The target was a DUF1330 domain-containing protein.

Target sequence: MTDTPKGYVVAEVDVHDAEGFAAYRAAVPAVIAQFGGRYVVRGGAITGVEGGAPTGRIVIVEFPSKAQAEAFVNSAEYAPVAAIRQRTSSSRLFVVEGVEG

Starting minibinder: MSEEEGEGESEEERRRREEEEEREREMENRIEAMIEAFREQVELIREMIRNPKSSPEDIMEAISLAFMTMASLFRALIEKFFGQ

Modelled complex:
Amino acid sequence: MTDTPKGYVVAEVDVHDAEGFAAYRAAVPAVIAQFGGRYVVRGGAITGVEGGAPTGRIVIVEFPSKAQAEAFVNSAEYAPVAAIRQRTSSSRLFVVEGVEG
Amino acid sequence: MSEEEGEGESEEERRRREEEEEREREMENRIEAMIEAFREQVELIREMIRNPKSSPEDIMEAISLAFMTMASLFRALIEKFFGQ
């Protein structure tokens, strides 16, 4: 029996209001943790190889399943925190399922 | 030979024990992450209060988020110590 595949929230975030974004950065790890997420990439250095490197930060958060990642992004707990990110940055967020273990 | 010969751990028992240990570690990591987040939130609120350009609305929002973090921490601690 294989374990449930992990779920990943992947974000490209271009911050245009750094002071406002600080509240998001400070608050969101607790909500991520509440849903069992853990950071696997949090604004790490990027080396462009082909096709153009992202202009913003890359964040990847691993959750126990895709369903749990979806629960996080749709949660009442995340909504007010997400609003800060949305007004202080230009970002793309999506959820993707990992390989089976 | 130890007393384990008659009570040796089966593969299923080992799996269950390892899963329980992993769940406990994950809970502790979650609690630590919430504590660290709260600490950072308090530092940010302090900086905002000192900054005359910070809007009252932004400060109140940051405080509200810090309350949410503490509520989440409280619930996680209840789960850790009382199984819920």

All structures and binding outcomes here were estimated computationally, and none has been measured.

## Mutant 1

R30L+N51D+L65F was predicted to be strongly unfavorable against the parent sequence, here the starting design. Binder R30 had touched target A33 and hydrogen-bonded to its backbone, N51 had grazed target E19, and L65 had rested on target A27. The mutant could not be placed reliably, leaving the cause unclear, and was dropped.

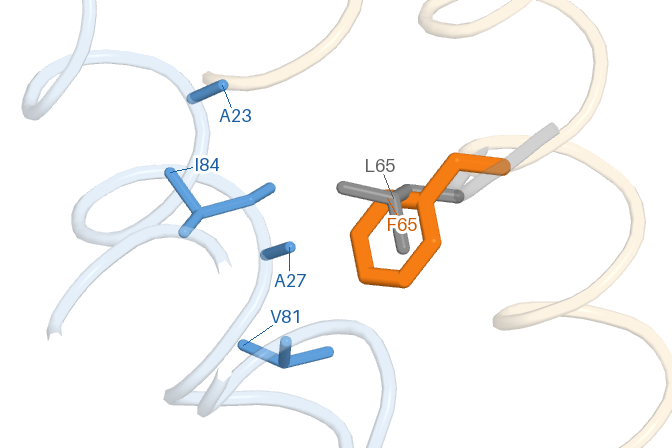
L65F laid onto the parent's pose near target A23, A27, V81 and I84, with the old side chain gray, the new one orange and target residues blue. Each close-up shows one of several predicted models, with close polar atoms joined by dashes; a bond that most other predictions lack is treated as absent in the text.

## Mutant 2

When L65Q+S72L was introduced, the modelled complex was much weaker. In binder helix 2, Q65 kept target A27 and reached I84, while L72 traded a hydrogen bond to target Q34 for packing against A30, V31 and Q34. Binder A37, Q41 and M68 each lost a contact. A polar amide may have suited the nonpolar patch at position 65 poorly, though neither replacement was tested alone.

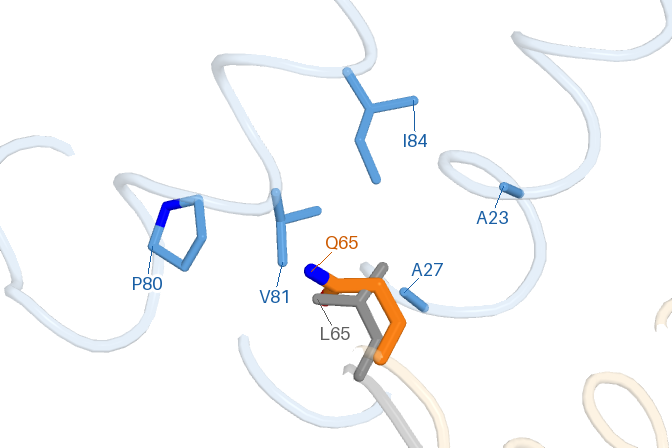
L65Q with target A23, A27, P80, V81 and I84.

## Mutant 3

Against the parent sequence, A37R+L44V was predicted to give a far poorer binder. In binder helix 1, A37 had sat against target A30, and L44 against target A22 and A23. No dependable pose emerged. Alanine surfaces let helices approach closely, so arginine may have lacked room, and valine may have been too short.

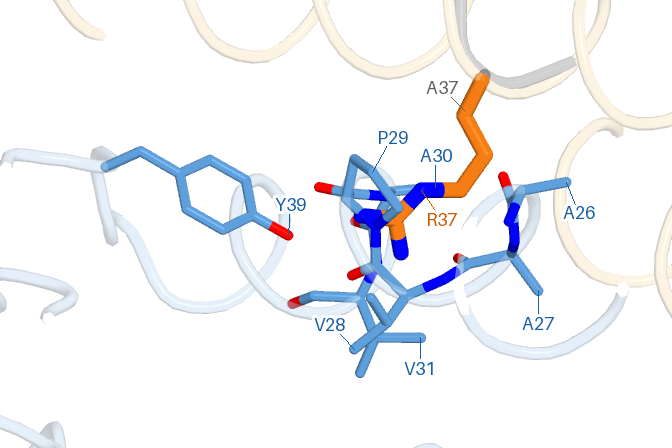
A37R laid onto the parent's pose, with target A26 through V31 and Y39.

## Mutant 4

Q41M+N51D+F81M appeared to impair predicted binding severely. Binder M41 kept the glutamine's contacts with target A26 and A27, and position 81 made no lasting contact either way. In the binder loop, D51 put a negative charge beside target E19, a plausible source of repulsion, although S54 gained a backbone hydrogen bond to that glutamate. Binder M68 also lost target E77.

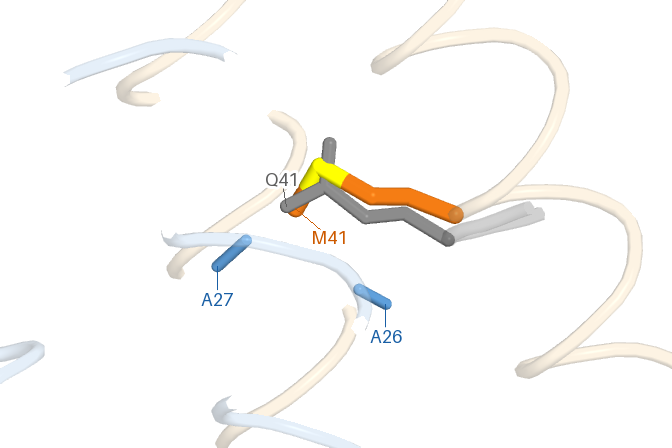
Q41M with target A26 and A27.

## Mutant 5

M34I+A37S was computed to be favorable. Binder S37 kept the alanine's contact with target A30 and added a hydrogen bond to the backbone of target A26, while I34 kept target A30 but left Q34. Binder L65 gained target P80, and S72 lost its hydrogen bond to target Q34. Serine may have supplied a hydroxyl small enough to fit between the helices, but its share could not be separated from that of I34. Both replacements entered the parent sequence.

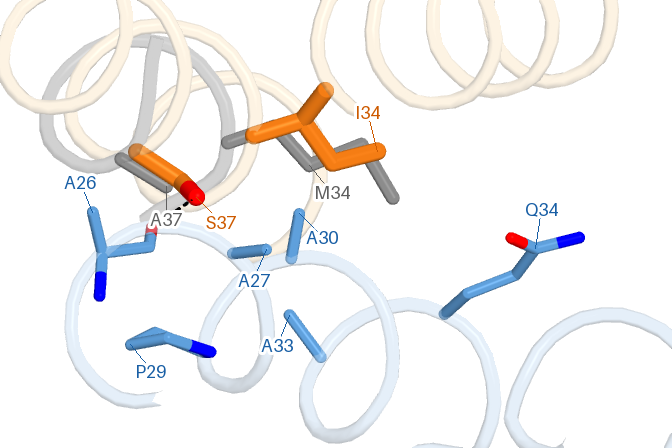
M34I+A37S with target A26, A27, P29, A30, A33 and Q34.

## Mutant 6

With R30F+L44V+R75Q, the predicted complex was far weaker than the new parent's. Binder R30 had lain against target A33 and Q34, L44 had covered target A22 and A23, and R75 had skimmed target Q34. The mutant removed two positive charges and shortened a packing side chain, but gave no trustworthy pose to show which mattered.

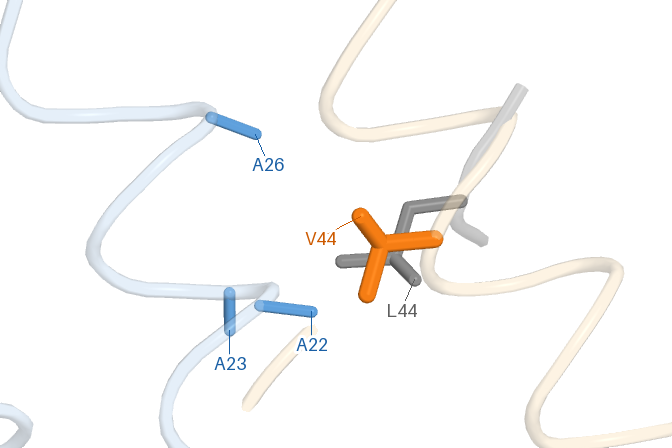
L44V with target A22, A23 and A26.

## Mutant 7

Relative to the parent sequence, E40M+Q41I+L44V was predicted to bind much more poorly. All three positions kept their target partners: A26 for M40, A26 and A27 for I41, and A22 and A23 for V44. Binder M48 gained target E19, but L65 lost target P80 and M68 lost target E77. Reshaping helix 1 may therefore have disturbed the seating of helix 2.

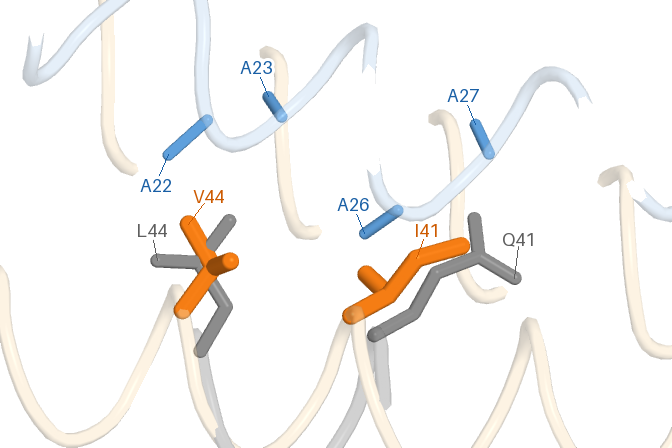
Q41I+L44V with target A22, A23, A26 and A27.

## Mutant 8

Q41I+S54V appeared to weaken modelled binding greatly. Binder Q41 had lain across target A26 and A27, and loop residue S54 had only brushed target E19. Both polar side chains became branched and nonpolar. With the mutant's placement uncertain, contacts could not explain the loss.

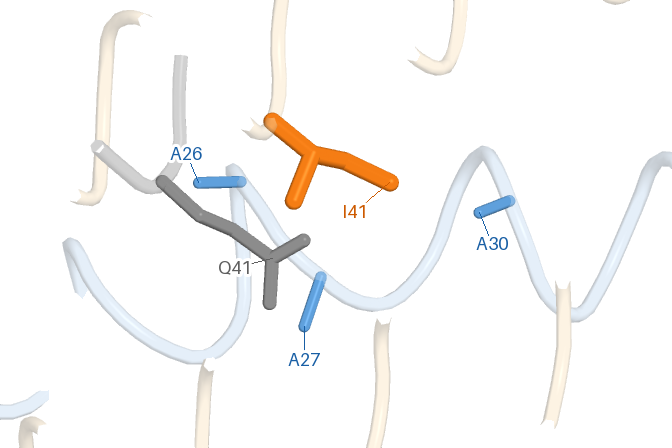
Q41I with target A26, A27 and A30.

## Mutant 9

R30Y+E40L+M68H was predicted to be highly unfavorable. In the parent, binder R30 had met target A33 and Q34, E40 target A26, and M68 target E77 and P80. Rigid rings may have fitted less readily than flexible arginine and methionine, but there was no reliable complex to check.

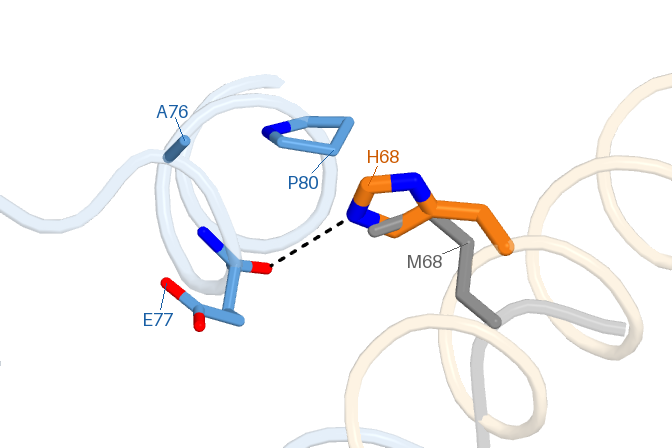
M68H with target A76, E77 and P80.

## Mutant 10

When R30T+A33F+L65F was introduced, the computed complex was much weaker. Binder R30 had contacted target A33 and Q34, binder A33 had just reached target A33, and L65 had bridged target A27 and P80. As in the earlier mutant carrying L65F, no convincing pose formed. Phenylalanine may have been too bulky there, although both mutants also lost R30.

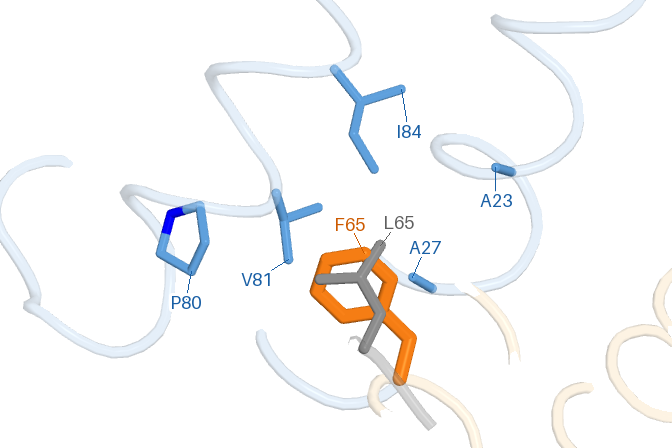
L65F with target A23, A27, P80, V81 and I84.

## Mutant 11

Against the parent sequence, S37L+E40W was expected to make a far poorer binder. Leucine removed the hydroxyl through which binder S37, seated on target A30, had bonded to the backbone of target A26. Tryptophan added bulk where binder E40 had touched that same A26. Crowding was plausible, but the new pose was unresolved.

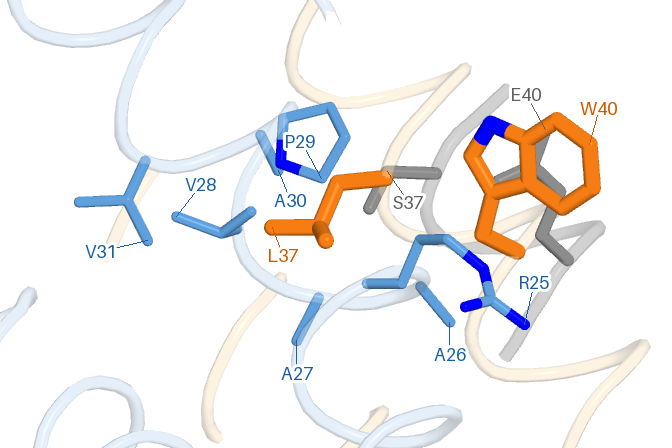
S37L+E40W laid onto the parent's pose, with target R25 through V31.

## Mutant 12

I34R+R75Q appeared to impair predicted binding sharply. Binder R34 kept target A30 and hydrogen-bonded to target Q34, which Q75 no longer steadily touched. Binder S37 exchanged packing on target A30 for a bond to its backbone, while L65 lost target P80 and M68 lost target E77. The added hydrogen bonds seemingly did not repay the lost packing.

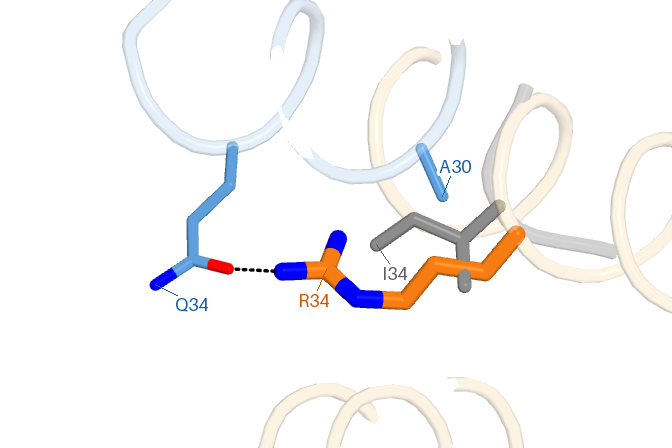
I34R with target A30 and Q34.

## Mutant 13

I34M+L44I+N51K had essentially no predicted effect. Binder M34 regained target Q34, I44 held target A22 and A23, and K51 formed a salt bridge with target E19. Binder D58, L65 and S72 also gained interactions with target R87, V81 and Q34, respectively. The contacts did not explain the lack of improvement, and the parent sequence stayed.

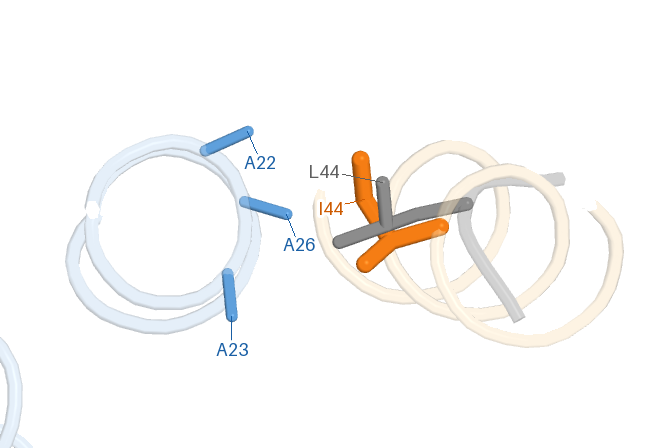
L44I with target A22, A23 and A26.

## Mutant 14

With M1N+N29R+S72M, the modelled complex was tighter. Binder S72 had touched only target Q34, whereas M72 spread over A30, V31 and Q34; binder M68 meanwhile lost target P80. Positions 1 and 29 had no stable target contact before or after. Wider nonpolar packing was a plausible explanation, though it was not isolated, and leucine had reached the same patch in the much poorer mutant containing L65Q. All three replacements joined the parent sequence.

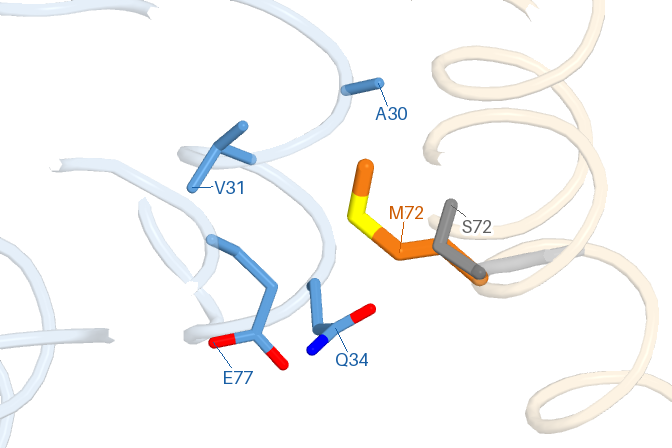
S72M with target A30, V31, Q34 and E77.

## Mutant 15

Against the updated parent sequence, E3S+A33V was predicted to leave binding about unchanged. Binder position 3 stayed off the interface. Binder V33 packed against target P29 and A33, where alanine had hardly reached the latter, but this extra contact apparently added little. Neither replacement was kept.

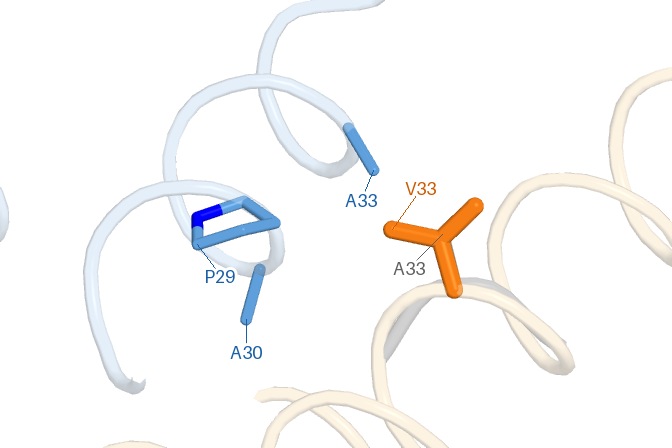
Binder A33V with target P29, A30 and A33.

## Mutant 16

S64G+T69I appeared to impair computed binding. Binder T69 had lightly touched target A30; I69 pressed against both A27 and A30, while binder Q41 lost target A26 and A27. Isoleucine may have displaced that packing, or glycine at position 64, which made no steady target contact, may have loosened helix 2.

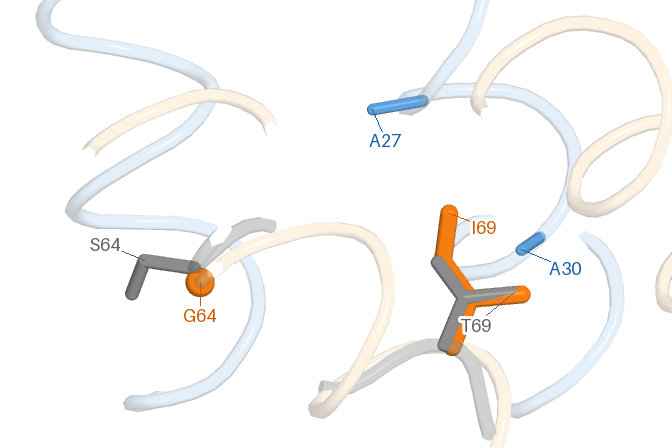
S64G+T69I with target A27 and A30.

## Mutant 17

S10T+P56K+E57A was predicted to be roughly neutral. Binder position 10 lay in a loop, and 56 and 57 in helix 2. None engaged the target consistently before or after, which fitted the outcome, and the parent sequence was retained.

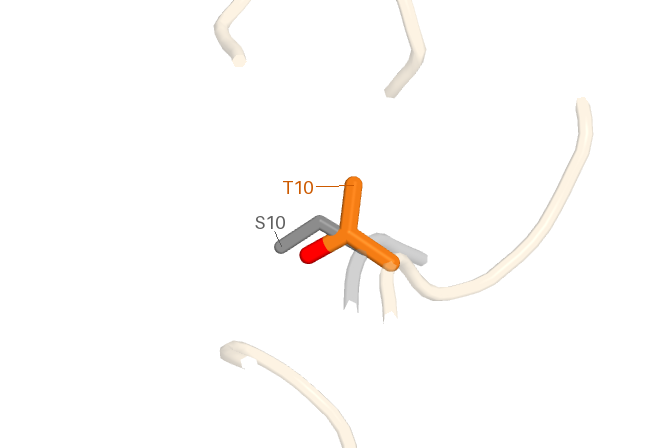
S10T, with no target residue close enough to be drawn.

## Final design

The best design was mutant 14, carrying M1N+N29R+M34I+A37S+S72M. It was predicted to bind far better than the start, with a confidently modelled interface.

Final sequence: NSEEEGEGESEEERRRREEEEEREREMERRIEAIIESFREQVELIREMIRNPKSSPEDIMEAISLAFMTMAMLFRALIEKFFGQ

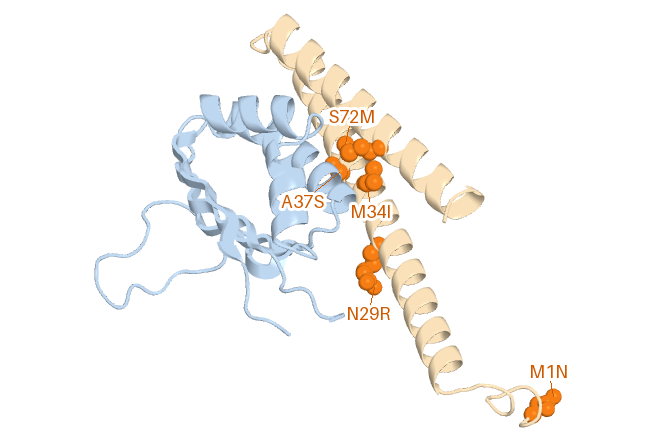
The whole final complex, with the target pale blue, the binder pale orange and side chains that differ from the start as orange spheres.

## What the predictions favored

The predictions favored close packing against the target's alanine-rich helical face, from A22 to Q34. On binder helix 1, this meant isoleucine or methionine at 34 against target A30, a small serine at 37 bonding to the backbone of target A26, and leucine or isoleucine at 44 over target A22 and A23. The long, flexible R30, E40 and Q41 completed that surface.

On helix 2, the favored design placed L65 against target A27 and P80, M68 against target E77, and M72 across target A30, V31 and Q34. Polar links accompanied this packing: binder N51 hydrogen-bonded to target E19, and binder E61 and R75 formed salt bridges with target R87 and E77, respectively.

The predictions disfavored mutants with bulky residues at 37, valine at 44, phenylalanine or glutamine at 65, aspartate near target E19, or replacements of R30, E40, Q41 or R75. These changes always came in combination, so each warning remains an inference. Extra contacts alone did not ensure better predicted binding, particularly when existing packing was lost.